# Designing an antibody Fv against an IraD/Gp25-like protein

The target was a bacterial IraD/Gp25-like domain-containing protein. Its binding site combined a helix, the loop leading into it and neighbouring strands.

Target sequence: MDSARVYGRGMAFPPRVGADGRIAWSEGEPNVREAIRIVLSTEPGERLRLPAFGAGLRRFLFEPNTLATHTLIRQTIAEALKRWEPRIQVEAVEVQVDEADAESALATITYRLVATQVQERVSLRVGVSA

Starting Fv: VH: EVQLQQSGAELVKPGASVKISCKASGYTSTGYYINWVKQSRGKSLEWIGYINTLTGNTNYNQRFKGKATLTVDKSSSTAYIQLNSLTSEDSAVYYCARATWLTPGILEYWGQGTSVTVSS VL: DIVMTQTTSSLSASLGDRVTISCRASQDIKSLLNWYQQKPDGTVKLLLYYASKLQSGVPSRFSGSGSGTDYSLTISNLEPEDIATYYCQQGYDLPLTFGGGTKLEIK

Predicted structure:
């Protein structure tokens, strides 16, 4: 198996920006859930051919785990997904302290698939200061 | 315009439970938070917690854990607070209040309040 | 928990007066402060958020200022409908907390 097929989906097929300024995924694109995780785990500048790609969530590493920081995280996630994942409409982003790890905030994204109108959820951790 | 309609006043005995409803009027497909706030006679407002109406996830003020349980019925756009093991210290007016999911710390719209009286 | 203090529990003023209600937080809350009005019948509404931003439908005679730990609500040209208790509330961190309230009486 070549490295492109072992390498995570979406990372082997660089995205394109469409005429509306939104990302257009090529053939062999990751499923929507994987793509959301890729967008949200990527820092701008990590992709050589698309340096604006990503959400930049590591900027919160030194921010306190407060409601105020959670509000900024919500905004950052919503904006990144609007720009980089056109297959969904974000309906809510919930952010709360991870009770198991005071240095993490748990983000839960509720989204609707544009094509099917099915509602789905995905969660990830965002690093913060305790 | 958003309006929150709460259920009517309750007179209950110590040790009982009570369940207060908060129904949002108007249609909304996006998530929001329903907050619950307690006001004892002649006292300030105390935040009890909130519930995300899309996920059902809750955050409680530690002082009300074990006392209050927040739930939501998505099909009827109704949030609930259940108060358990009531004592005279639970006698208060209970408000629900809505916040958007973007800014859960801003209580935009308030219900009319529900008076709970615990008497022996 | 962040403690919100309104040192003035009640005050009286005449119609047409300008009043200022103070609120202090036990730590910097980054201007994440809201003001609420509670009428004598118990109805509550949001007046201001983020210290100084006026909620839709609220008369412009209400204004807010402050930053850090010290905040104030100003009501100019008092009207009879302004008889109420005014609460500050911080939205910086959970649990959300309210000041003790300032009851405004006219006359």
């Amino acid at each position: 198996m070549d490295s492109a097929r072992v390498y995570g989906r979406g990372m082997a097929f660089p995205p394109r920006v469409g005429a509306d300024g939104r990302i257009a995924w090529s053939e062999g694109e990751p499923n929507v859930r994987e793509a959301i995780r890729i967008v949200l785990s990527t820092e701008p500048g990590e992709r050589l051919r698309l340096p604006a790609f990503g959400a930049g969530l590591r900027r919160f590493l030194f921010e306190p785990n407060t409601l105020a920081t959670h509000t900024l995280i919500r905004q950052t996630i919503a904006e990144a997904l609007k720009r980089w994942e056109p297959r969904i409409q974000v309906e809510a982003v919930e952010v709360q302290v991870d009770e198991a790890d005071a240095e993490s905030a748990l983000a839960t994204i509720t989204y609707r698939l544009v094509a099917t109108q099915v509602q789905e959820r995905v969660s990830l951790r965002v690093g913060v200061s305790a | 315009e958003v309006q929150l309609q709460q259920s009517g006043a309750e007179l209950v005995k110590p040790g009982a439970s009570v369940k207060i409803s908060c129904k949002a009027s108007g249609y909304t497909s996006t998530g929001y938070y329903i907050n619950w706030v307690k006001q004892s006679r002649g006292k300030s407002l105390e935040w009890i917690g909130y519930i995300n109406t899309l996920t059902g996830n809750t955050n409680y003020n530690q002082r009300f854990k074990g006392k209050a349980t927040l739930t939501v019925d998505k099909s009827s756009s109704t949030a609930y607070i259940q108060l358990n093991s009531l004592t005279s210290e639970d006698s208060a007016v209970y408000y629900c209040a809505r916040a958007t999911w973007l800014t859960p710390g801003i209580l935009e719209y308030w219900g009319q309040g529900t008076s709970v009286t615990v008497s022996s | 928990d962040i403690v919100m203090t309104q040192t003035t529990s009640s005050l009286s003023a005449s119609l047409g007066d300008r009043v200022t209600i103070s609120c202090r937080a036990s730590q910097d809350i980054k201007s994440l402060l809201n003001w609420y009005q509670q009428k004598p019948d118990g109805t509550v509404k949001l007046l201001l958020y983020y210290a100084s931003k006026l909620q839709s439908g609220v008369p412009s005679r209400f204004s807010g200022s402050g930053s850090g730990t010290d905040y104030s609500l100003t009501i100019s040209n008092l009207e009879p409908e302004d008889i109420a208790t005014y609460y500050c509330q911080q939205g910086y961190d959970l649990p959300l907390t309210f000041g003790g309230g300032t009851k405004l009486e006219i006359k």

Numbering runs sequentially along each chain. All structures and changes in binding were computed, and none was checked by experiment.

In the starting model, the light chain covered target T66, L67 and A68. CDR-H3 spanned the helix and the strand carrying target E91, while CDR-H2 hydrogen-bonded to target E94.

## CDR-H2, CDR-H3 and the light-chain loops

In round 1, heavy-chain L54N+W101M was predicted to be highly damaging. The leucine had rested on target T110, while the tryptophan lay against target R74 and E91 to V93 and hydrogen-bonded to the E91 backbone. Methionine lacks that broad ring and its hydrogen-bond donor, a possible cause, though the mutant had no reliable model.

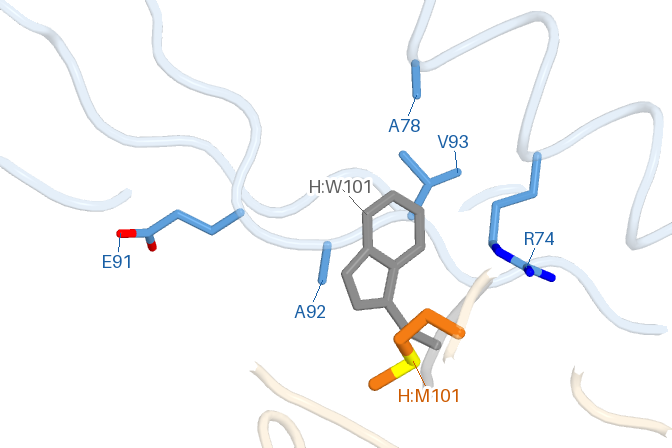
Heavy-chain W101M near target R74 and E91, with the old side chain gray, the new one orange and target residues blue. The close-ups each come from a single predicted structure, whose polar contacts are dashed; the description keeps to bonds found in a majority of the models.

Light-chain Y92T+D93W gave a far poorer predicted binder in round 2. Both original CDR-L3 residues had touched target T66 and hydrogen-bonded to the backbone at the start of the helix. Aspartate suits a helix's partially positive end, so its loss may have mattered, but the new contacts were uncertain.

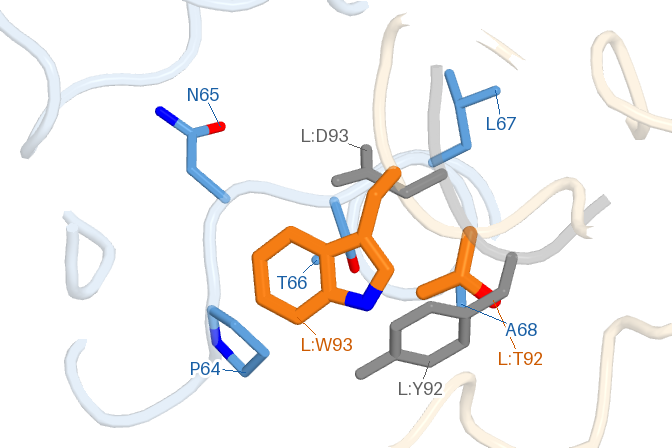
Light-chain Y92T+D93W beside target T66, L67 and A68.

Round 3 combined heavy-chain G31D+T55Y+P104A with light-chain Y92G, and the modelled interface deteriorated sharply. The threonine had hydrogen-bonded to target E94, the proline had met L67 and R74, and the light-chain tyrosine had covered T66 and A68. No dependable structure emerged, and the effects could not be separated.

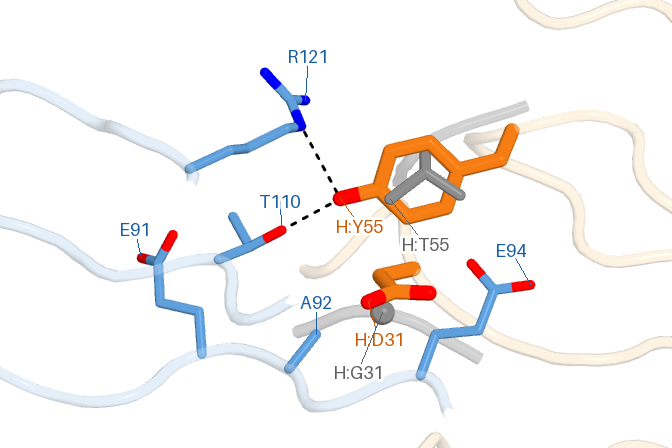
Heavy-chain G31D+T55Y near target E91, E94 and R121.

Heavy-chain L54S+W101V+L102Q+P104Y greatly underperformed in silico in round 4. It replaced the nonpolar CDR-H3 cluster around target R74 with smaller, more polar or bulkier side chains. That plausibly spoiled the fit, although the Fv could not be placed with confidence.

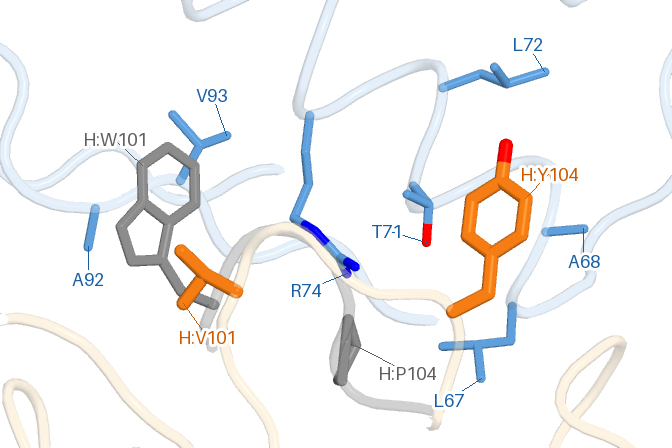
Heavy-chain W101V+P104Y near target L67, R74 and V93.

In round 5, heavy-chain S29T+L54I with light-chain D93E+L94F was predicted to be very harmful. The original light-chain pair had engaged target L67 through a hydrogen bond and packing. These mutations broadly preserved chemistry, suggesting that length and shape mattered, but no trustworthy complex showed where.

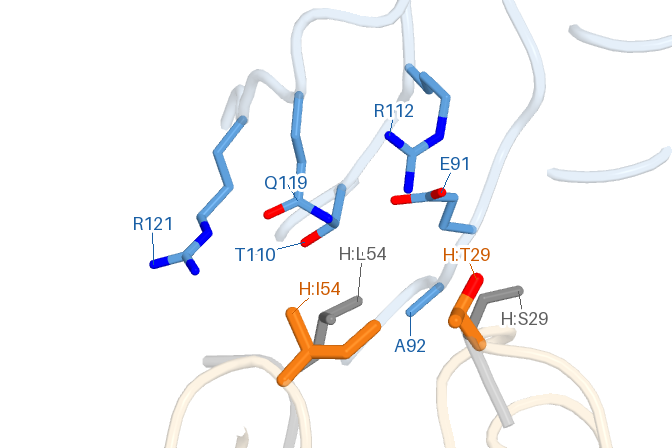
Heavy-chain S29T+L54I near target E91, T110 and R121.

Round 6, heavy-chain Y50R with light-chain L32E, produced a much poorer predicted binder. The tyrosine had grazed target L67, and the CDR-L1 leucine had leaned on A68. Charges may have been costly beside this nonpolar patch, though their placement was unresolved.

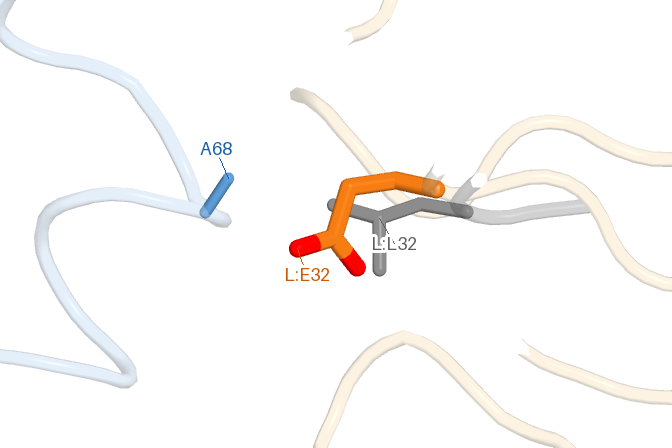
Light-chain L32E beside target A68.

With heavy-chain T55D+W101I in round 7, the modelled interface deteriorated severely. Aspartate replaced a hydrogen-bond partner of target E94 with a like charge, and isoleucine removed the ring bridging helix and strand. Either could explain why no convincing complex formed in the model.

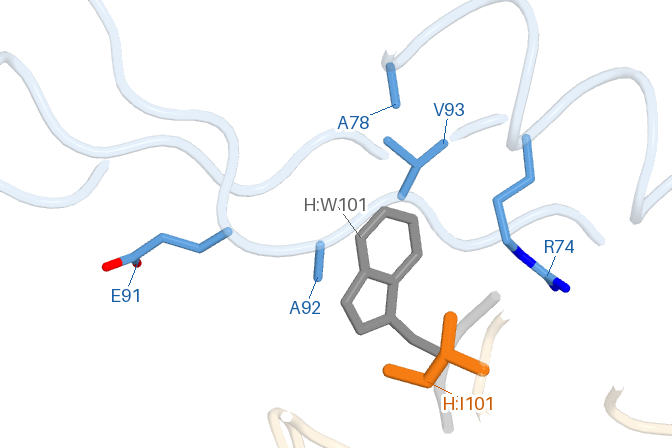
Heavy-chain W101I near target R74, E91 and V93.

## The interface margins and target E94

Heavy-chain Y33F+T103G was predicted to be strongly damaging in round 8. The tyrosine had only brushed target R74 and E94, and the threonine T71. Such faint contacts did not explain the result, and the mutant's binding mode was unclear.

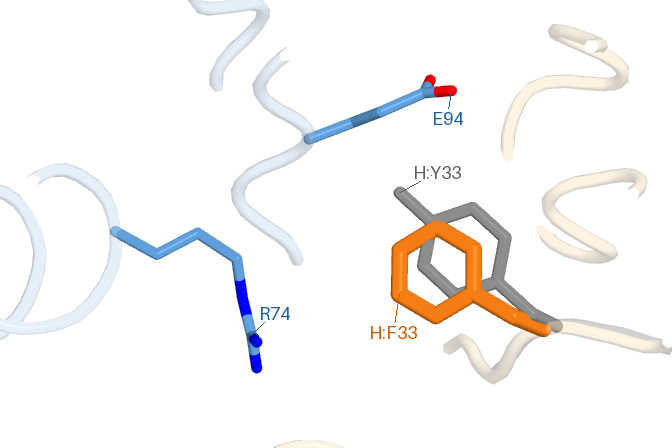
Heavy-chain Y33F near target R74 and E94.

In round 9, heavy-chain N57S with light-chain G91D outperformed the starting design in silico and became the current lead. The shorter serine kept the CDR-H2 hydrogen bond to target E94, while heavy-chain T55 took over the packing there. The aspartate only skimmed target L67 and A68. Target R121 lost a backbone hydrogen bond with heavy-chain L54 but also its closeness to heavy-chain K74, perhaps easing repulsion. Neither mutation could be credited alone.

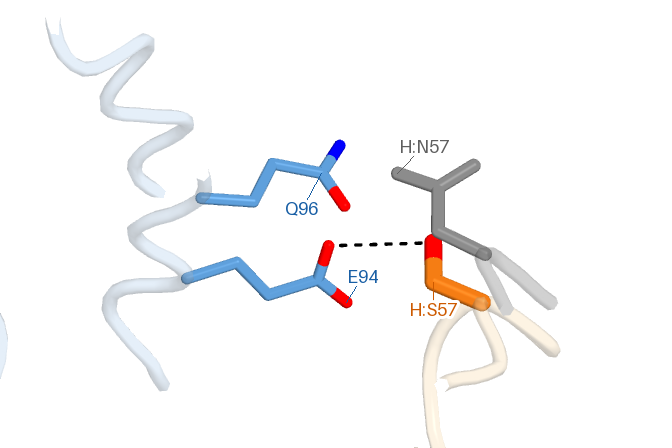
Heavy-chain N57S beside target E94 and Q96.

Round 10 added heavy-chain Y32D, which was predicted to be advantageous and was carried forward. Neither residue at this CDR-H1 position made lasting contact with the target, so any effect through loop shape or charge was conjecture.

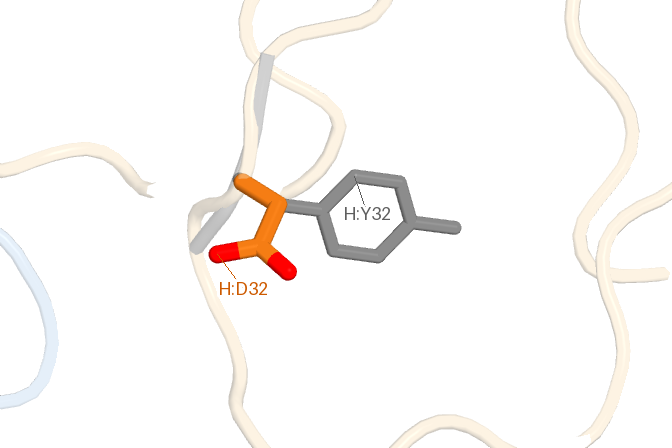
Heavy-chain Y32D, with no target residue close enough to draw.

Light-chain D91H was predicted to be tolerated in round 11, with essentially no change, and the current lead stayed. Histidine, like aspartate, only grazed target L67 and A68, suggesting that the negative charge was dispensable. Heavy-chain L54 gained packing against target E91, while heavy-chain L102 lost its contacts with target R74.

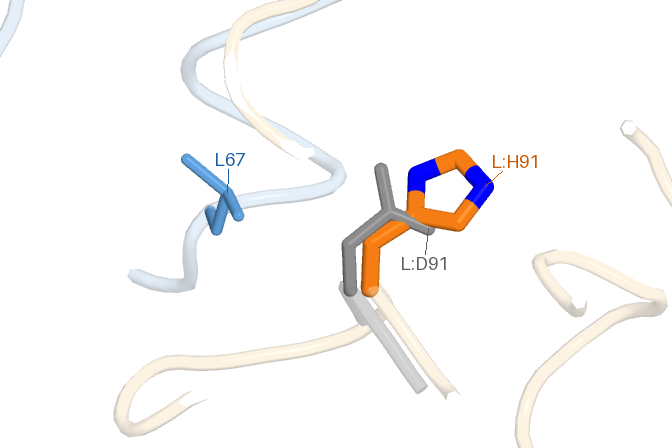
Light-chain D91H beside target L67.

## CDR-H1, CDR-H3 and the strand at target E91

In round 12, heavy-chain T30V+G31T+Y33W with light-chain L96I underperformed badly in silico. The new threonine hydrogen-bonded to the target E91 backbone and touched A92, while the other mutated residues remained peripheral. However, heavy-chain N52 lost packing against target E94, as did heavy-chain W101 against target V90. Added bulk in CDR-H1 may have displaced its neighbours.

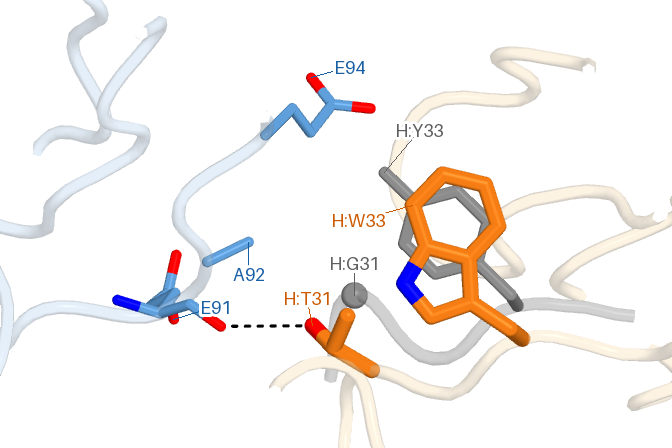
Heavy-chain G31T+Y33W near target E91, A92 and E94.

Round 13 joined heavy-chain T100D+E108M to light-chain L32I+D91H, and the modelled interface improved, making this the current lead. Neither CDR-H3 position had steady target contact before or after. Isoleucine kept the packing against target A68, and the histidine, neutral alone in round 11, stayed marginal.

Target E91 gained packing from heavy-chain T30 and L54 and a backbone-to-backbone hydrogen bond with heavy-chain G31. Meanwhile, heavy-chain W101 lost its hydrogen bonds to the target, and heavy-chain N52 its packing against target E94. The loops may have settled differently, but no single mutation could be credited.

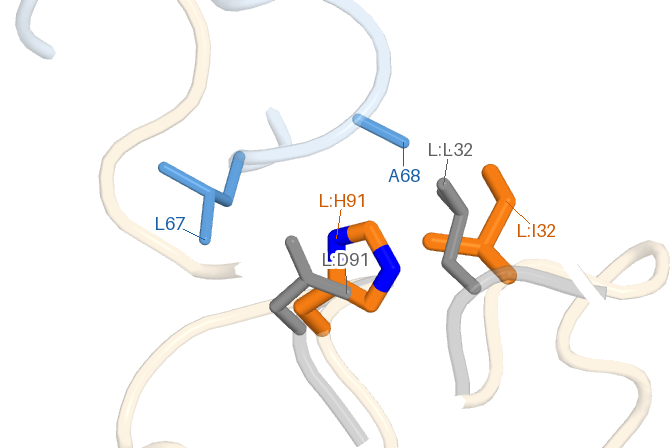
Light-chain L32I+D91H beside target L67 and A68.

Heavy-chain G31I+L102F made a far poorer predicted binder in round 14. Isoleucine touched target E91 but lacked glycine's backbone hydrogen bond. Phenylalanine kept contact with target R74 and A78 and gained a backbone hydrogen bond to R74, but left Q75. Heavy-chain T30 and W101 both lost packing along the strand, suggesting that the larger residues prevented a close approach.

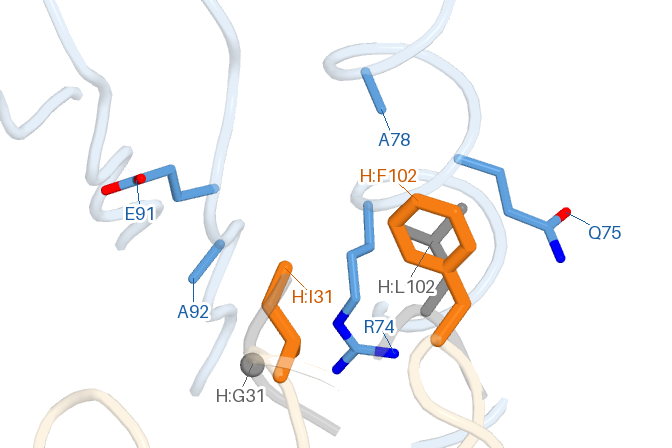
Heavy-chain G31I+L102F near target R74, A78 and E91.

In round 15, heavy-chain L54I+T55F+T103D+P104L was predicted to be severely harmful. Phenylalanine spread across target E94, T110 and R121, aspartate met T71, and the new leucine reached L67. Heavy-chain W101 also recovered its hydrogen bonds. Yet the threonine's bond to target E94 vanished, along with the contacts of heavy-chain positions 30, 31 and 54 with target E91. These losses apparently outweighed the added packing.

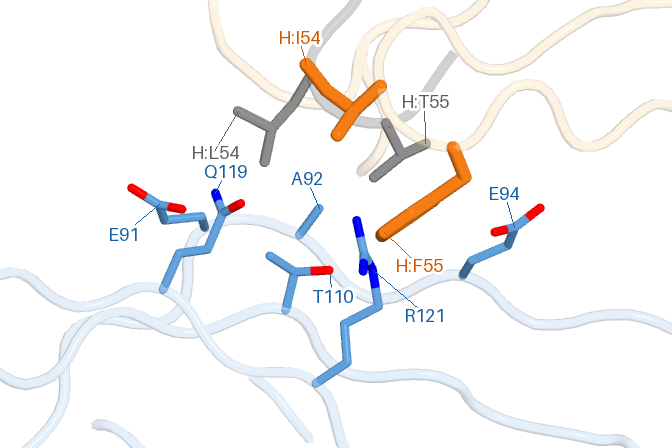
Heavy-chain L54I+T55F near target E91, E94, T110 and R121.

## The whole interface

The best design came from round 13 and was a far better predicted binder than the start, with a confidently modelled interface. It carried heavy-chain Y32D+N57S+T100D+E108M and light-chain L32I+G91H.

Final Fv: VH: EVQLQQSGAELVKPGASVKISCKASGYTSTGDYINWVKQSRGKSLEWIGYINTLTGSTNYNQRFKGKATLTVDKSSSTAYIQLNSLTSEDSAVYYCARADWLTPGILMYWGQGTSVTVSS VL: DIVMTQTTSSLSASLGDRVTISCRASQDIKSILNWYQQKPDGTVKLLLYYASKLQSGVPSRFSGSGSGTDYSLTISNLEPEDIATYYCQQHYDLPLTFGGGTKLEIK

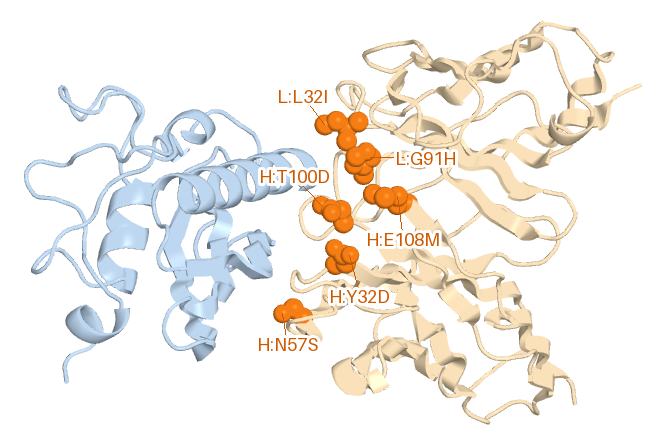
The final complex, with the target pale blue, the binder pale orange and side chains that differ from the start as orange spheres.

The predictions favored a nonpolar core of heavy-chain W101, L102 and P104 over target R74, A78 and the adjoining strand. At target T66 to A68, they favored aromatic light-chain Y92, the short acid D93 and aliphatic residues at light-chain 32 and 94. Target E94 was best served by the small hydroxyl side chains of heavy-chain T55 and S57, and target E91 by heavy-chain G31, flanked by T30 and L54.

Predicted gains came from modest changes at contacts and from mutations at or beyond the margins. The models disfavored replacing heavy-chain W101, enlarging heavy-chain G31, removing the heavy-chain T55 hydroxyl or altering light-chain 92 to 94. Each was tried only alongside other mutations, so these cautions remain inferences.